# Substitutions in a minibinder against a START-like domain-containing protein

The target is a START-like domain-containing protein from Bacteroidota.

Target sequence: MSAYKKFTLEYGFKTTPRLLYTAISTPEGLSRWFADMVMTEEDDIFTFKWEDSEQKARLTRFKENEFVQFTWLDDERGERFIEMHIQNEPVSSEVALIITDHSEDIDLDFSQRIWDAQVKKLQRLFNA

Starting binder sequence: SKERFAGLSPEQKREILRLYAAQLRILIDGAETPQQVLDTANPFARWVREYFEDDDPDGILFIAKIYAHAARVIEELEAAQ

Predicted structure:
Amino acid sequence: MSAYKKFTLEYGFKTTPRLLYTAISTPEGLSRWFADMVMTEEDDIFTFKWEDSEQKARLTRFKENEFVQFTWLDDERGERFIEMHIQNEPVSSEVALIITDHSEDIDLDFSQRIWDAQVKKLQRLFNA
Amino acid sequence: SKERFAGLSPEQKREILRLYAAQLRILIDGAETPQQVLDTANPFARWVREYFEDDDPDGILFIAKIYAHAARVIEELEAAQ
């Protein structure tokens, strides 16, 4: 069993925390950039679907307009989660999205490429 | 590693293939040039050949799916010129 290593990525948006939070916390928001289709069960289980794949996660931690944390259900150890945290920029009208994810060292560059591509879609929704 | 992959069940191998293919479609959709599309798709085909039997129907299917998607995106990029 390889050990997962935590990493963070930061992206800028010209939007409000409320609008960004909607995009990262709701099925409708996430389906515009993160997955092809997103559904919920029992208010806290999210199913993310791509053409040939689906992944289920539990929304394990959140605070409105600040962050969400999704823990993957297929990870029996509960070690793999993603967290998206919204942080205001003190001197501008921009906000930062700080993404925490986990990967093995050998997969780190690939994971970053995936996030870059997905976040590019999200930035386009806010004309960033 | 290849050794750990060889010890997985057929169902586990298929799930890895599905996840990797889904990730490659994300990268291909984000490409800005036909060459970037090919630079993403070609390594996948090489990986499947290395990790799956040559006649594995899932390996064959997902290579075909990735190149079909790549071709569609290349056509879109060329039409936007």

All structures and binding outcomes described here are computational predictions, and none has been checked by experiment.

## R18L and G30D

The first mutant combines R18L and G30D in binder helix 1, and its predicted binding is far stronger than that of the starting design. L18 keeps the arginine's contact with target D52 and adds S53. Where G30 only grazed target K120, D30 forms a salt bridge with it and rests against A117. Binder R25 loses its salt bridge to target D52. The new charge pair is a plausible source of the gain, although the two substitutions cannot be credited separately. This mutant becomes the parent, the design on which further substitutions are made.

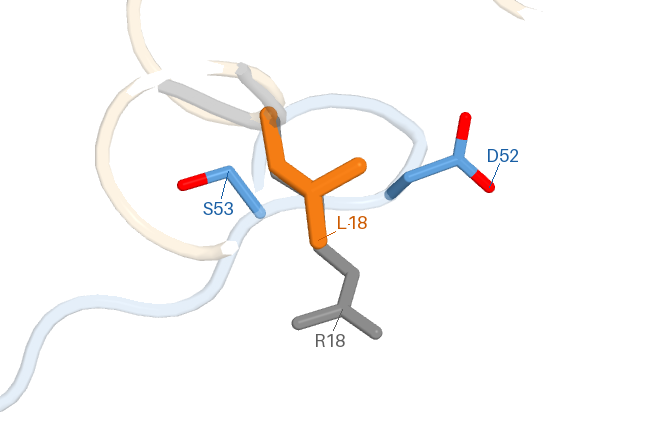
R18L beside target D52 and S53, with the old side chain in gray, the new one in orange and target residues in blue. These views use one predicted model apiece and draw its polar contacts as dashes; some don't hold up in repeat predictions, and the text doesn't count them.

## L19M

With L19M in helix 1, predicted affinity falls sharply. The parent's L19 only brushes target S53 and Q55, yet the mutant cannot be placed on the target with confidence. Such light contacts do not explain so large a loss, and leucine is retained.

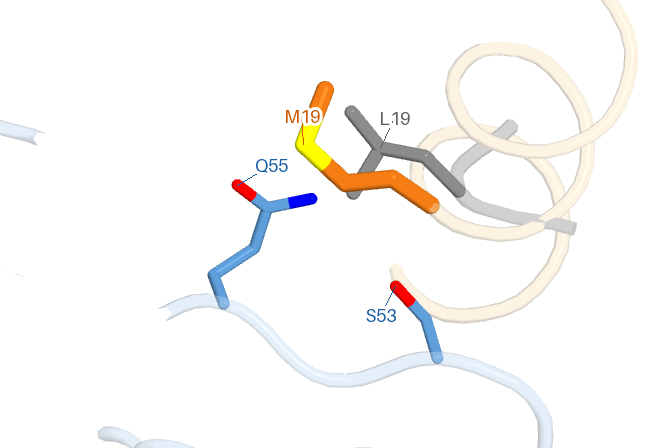
L19M with target S53 and Q55.

## R4K

The loop substitution R4K leaves computed binding essentially unchanged. R4 lies at the fringe of target S2 and E104, and lysine finds no lasting contact, suggesting that the position contributes little in this parent. The substitution is not carried forward.

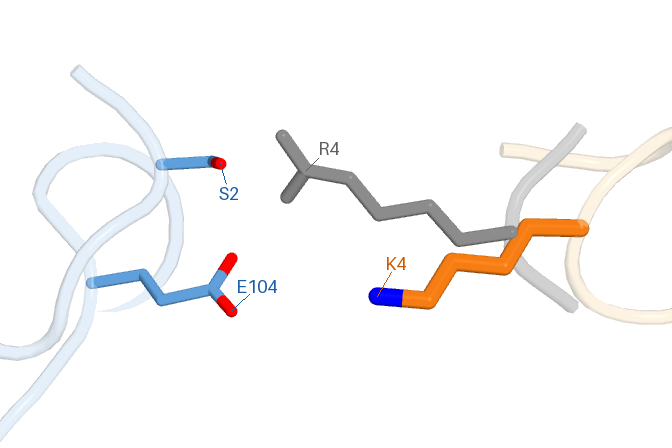
R4K near target S2 and E104.

## I26L

The modelled interaction gets much weaker with I26L in helix 1. Isoleucine lies against target W50 and Q118, whereas leucine keeps only Q118, and binder F62 also loses contact with target D52. Because the two side chains are isomers, shape is the likely cause: branching close to the backbone may fit the tryptophan better. The parent keeps I26.

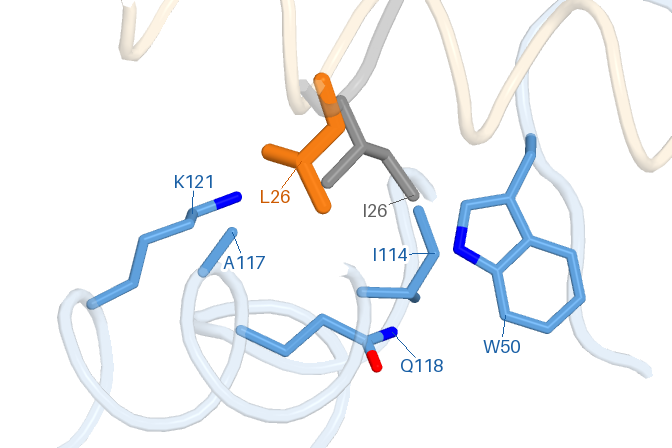
I26L among target W50, I114, A117, Q118 and K121.

## D30M

D30M brings a large decrease in predicted affinity. Methionine still meets target A117 but, being uncharged, cannot replace the salt bridge to K120. The binder shifts, separating its R25 from target E51 and its F62 from target D52. The aspartate, which is retained, may therefore help hold helix 1 in position.

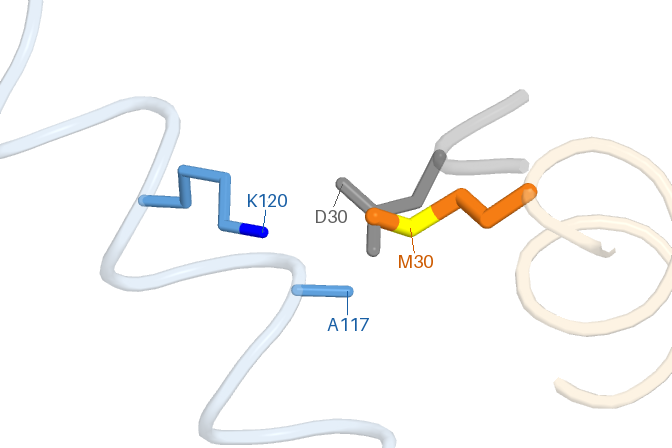
D30M opposite target A117 and K120.

## R4S

The R4S mutant is predicted to bind about as well as the parent. Serine trades the arginine's marginal contacts with target S2 and E104 for an equally faint one with M1. Neither length nor positive charge seems necessary here in this parent, which stays as it is.

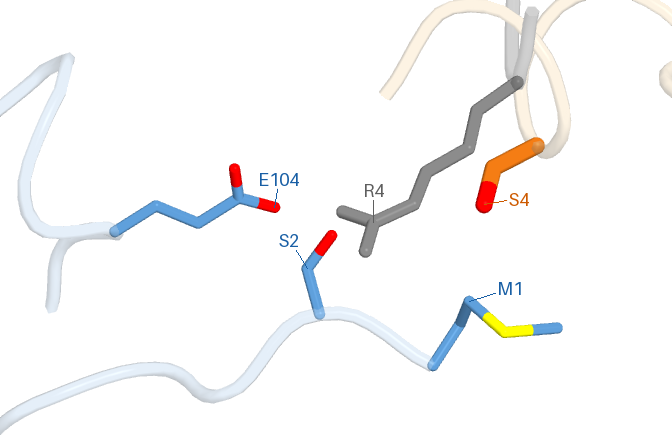
R4S with target M1, S2 and E104.

## A22M

Computed binding goes down when A22M is introduced into helix 1. Alanine sits against target W50; methionine keeps that contact and extends to S53, while binder L18 loses its contact with target D52. The larger side chain may crowd a closely fitting patch and disturb its neighbour one turn away. Alanine is kept.

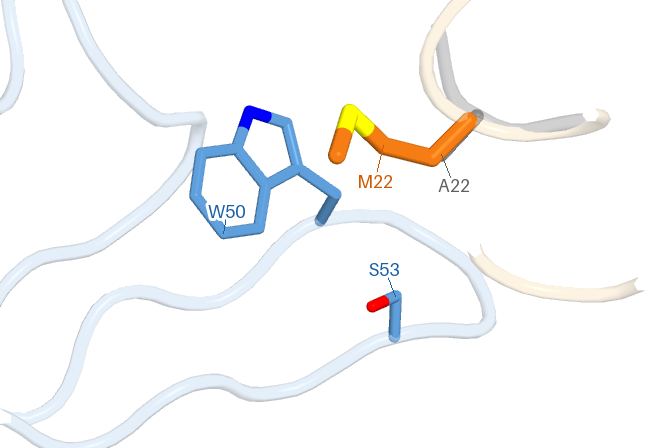
A22M beside target W50 and S53.

## Q23D and R25A

Pairing Q23D with R25A in helix 1 makes predicted binding far weaker. In the parent, Q23 lies against target F110 and I114, and R25 forms a salt bridge with target E51. The mutant has no reliable bound arrangement. A carboxylate beside hydrophobic residues could be costly, as could the removal of the charge pair, but their effects cannot be separated. Neither substitution is adopted.

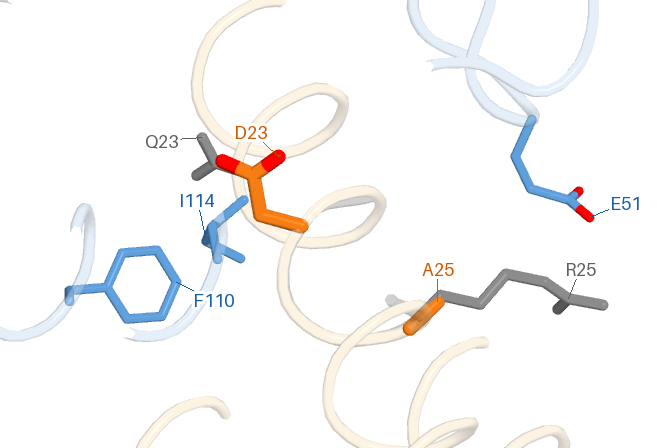
Q23D and R25A superimposed on the parent's pose, with target E51, F110 and I114.

## E11K and R25V

Predicted affinity falls steeply for the mutant carrying E11K and R25V, both in helix 1. Position 11 has no persistent target contact with either side chain, while V25 gives up the arginine's packing and salt bridge with target E51. The binder moves, its R4 pairing with target D107 and its F62 leaving target D52. The loss could stem from the missing E51 interaction, an indirect effect of the charge reversal, or both. The parent is unchanged.

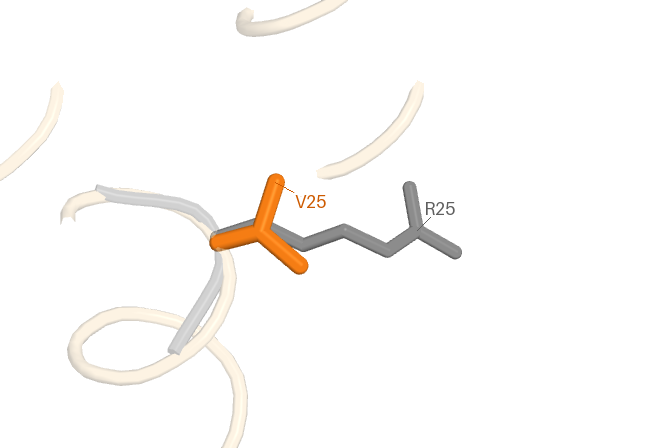
R25V, with the parent binder superimposed on the mutant's pose.

## L27K

L27K, in helix 1, makes little difference to predicted affinity. Leucine nestles against target F110, R113 and I114, whereas lysine has no stable partner and the binder adopts a different pose. The similar outcome thus describes another arrangement and does not show that lysine suits this largely hydrophobic patch. L27 remains in the parent.

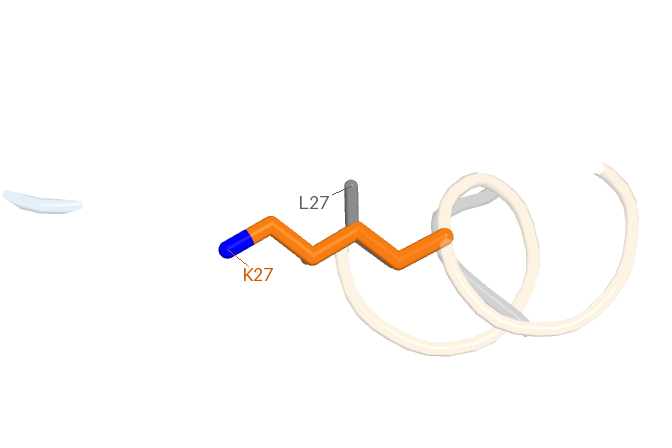
L27K, with the parent binder overlaid on the mutant's pose.

## Y20R

Predicted affinity rises with Y20R in helix 1. Tyrosine leans on target F110, and arginine preserves this contact while adding a salt bridge to D107. Its long aliphatic segment probably takes over the ring's packing role, leaving the charged tip free to reach the acid on the same target helix. This mutant becomes the parent.

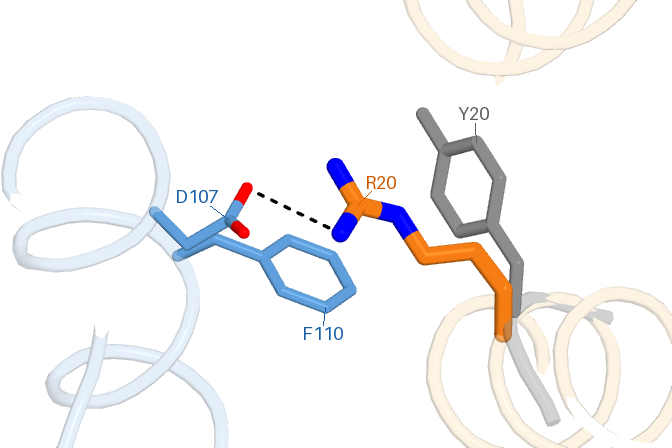
Y20R with target D107 and F110.

## D30Y

In the new parent, D30Y makes the modelled interaction much weaker. Tyrosine touches target A117, K120 and K121, but the aspartate's salt bridge to K120 is gone. Together with D30M, this suggests that negative charge matters more here than added contact surface. D30 stays.

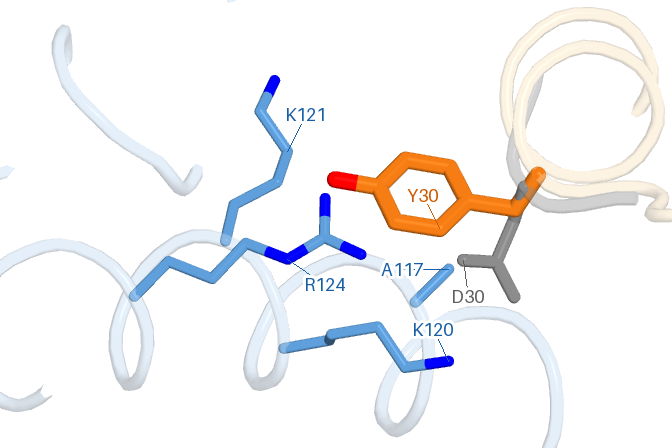
D30Y among target A117, K120, K121 and R124.

## R25V

With R25V alone, computed binding goes up markedly. In this parent, R25 touches target E51 without forming a salt bridge, and valine preserves the contact. Binder A22 gains a contact with target E51, binder I26 gains one with target W50, and binder R4 pairs with target D107. The shorter side chain may let helix 1 settle more closely. The earlier mutant containing V25 also had K11 and Y20, so the contrasting outcomes probably reflect one or both of those differences. R25V is carried forward.

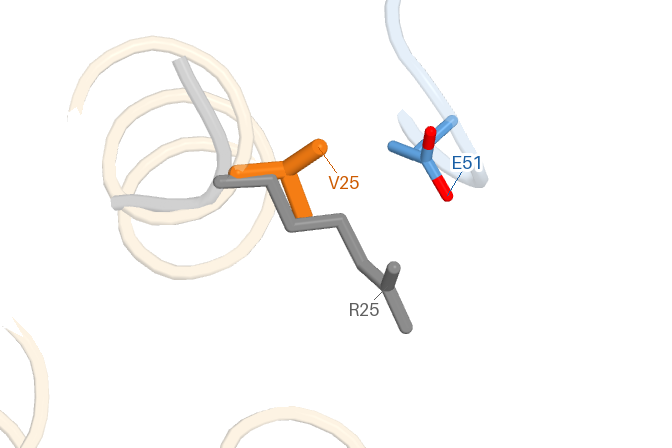
R25V beside target E51.

## L24Y and F62Q

Combining L24Y in helix 1 with F62Q in helix 3 leaves predicted binding about level. Tyrosine rests on target F110 as leucine did, and Q62 turns a glancing contact with target D52 into a hydrogen bond. Binder I26 also picks up target Q118. These additions yield no evident net benefit, and neither substitution is kept.

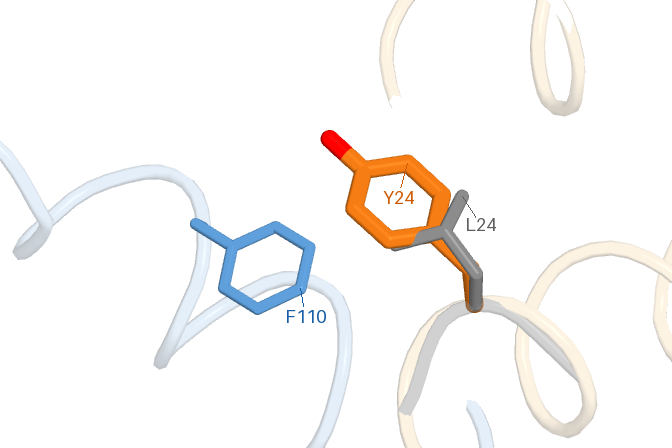
L24Y next to target F110.

## T40I

Predicted affinity decreases greatly with T40I in helix 2. Threonine only skims target R113, and no dependable pose emerges for the mutant. That slight contact does not account for the loss, though an effect on the binder's own helix packing is possible. The parent retains T40.

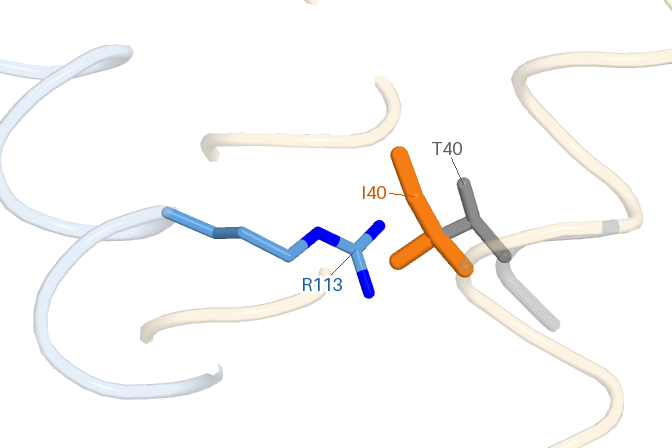
T40I superimposed on the parent's pose, with target R113.

## L19R

Computed binding holds roughly steady with L19R. Arginine keeps the leucine's contact with target Q55 and forms a salt bridge with D74, but it also approaches the positively charged target R80. Binder I26 gains contact with target Q118. Attraction and repulsion may approximately cancel, and the substitution is not adopted.

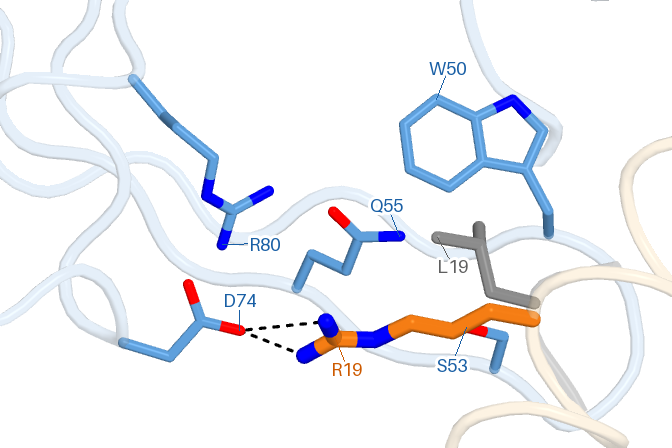
L19R among target W50, S53, Q55, D74 and R80.

## L19Q

At the same position, L19Q gives weaker predicted binding. Glutamine maintains the contact with target Q55 and adds a hydrogen bond to it, and binder I26 again reaches target Q118. The contacts alone do not explain the decline; the hydrogen bond may fail to repay the cost of removing water from the amide. Leucine stays.

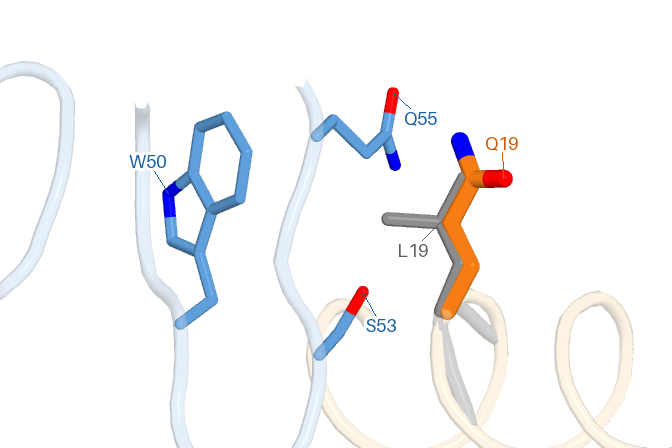
L19Q with target W50, S53 and Q55.

## L18V and F62T

The modelled interaction is about as strong with L18V and F62T as without them. V18 touches target D52 as well as the S53 contacted by leucine, while T62 loses the phenylalanine's faint contact with D52. Both positions appear tolerant, although opposing effects could be hidden within the pair. The parent is retained.

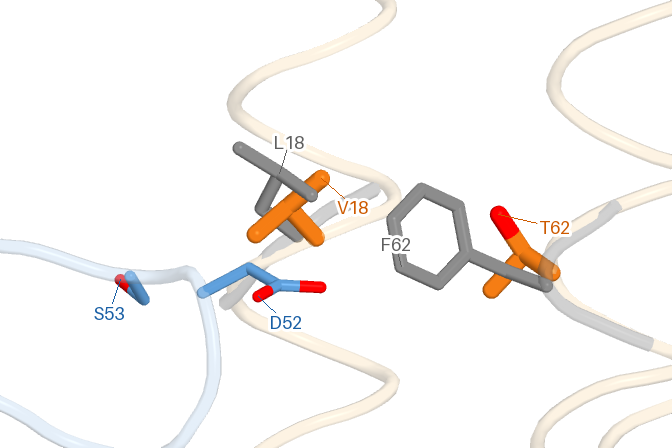
L18V and F62T near target D52 and S53.

## The design carrying R18L, Y20R, R25V and G30D

The best design overall is the parent obtained when R25V joins R18L, G30D and Y20R. Its predicted binding is far stronger than that of the starting design, and its interface is modelled with confidence.

Final binder sequence: SKERFAGLSPEQKREILLLRAAQLVILIDDAETPQQVLDTANPFARWVREYFEDDDPDGILFIAKIYAHAARVIEELEAAQ

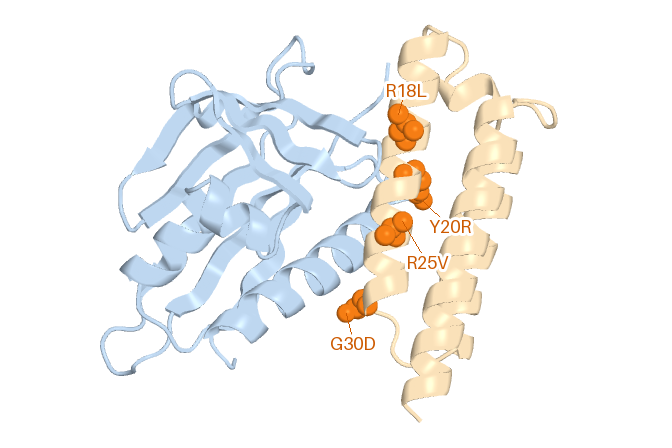
The whole final complex, with the target in pale blue, the binder in pale orange and side chains that differ from the start as orange spheres.

The predictions favor a binder whose first helix provides a mostly hydrophobic centre flanked by charge pairs. At target W50, they prefer a small residue at binder position 22 and isoleucine at 26. Binder Q23, L24 and L27 cover the target helix around F110 and I114, while L18 and L19 meet target strand residues S53 and Q55. In the presence of R20 and E11, compact valine is preferred to arginine at position 25.

The best-supported charges are arginine at binder position 20, facing target D107, and aspartate at 30, facing target K120. Further salt bridges join binder E32 to target K120, binder K65 to target D52, and binder R4 to target E104 and D107, although their individual contributions to the final design are untested.

The predictions disfavor bulky neutral residues at binder position 30, methionine at 22, leucine at 26, methionine or glutamine at 19, and isoleucine at 40. Added contacts or hydrogen bonds do not reliably raise predicted affinity, which appears to depend more on a close fit around target W50 and on complementary charges at target D107 and K120.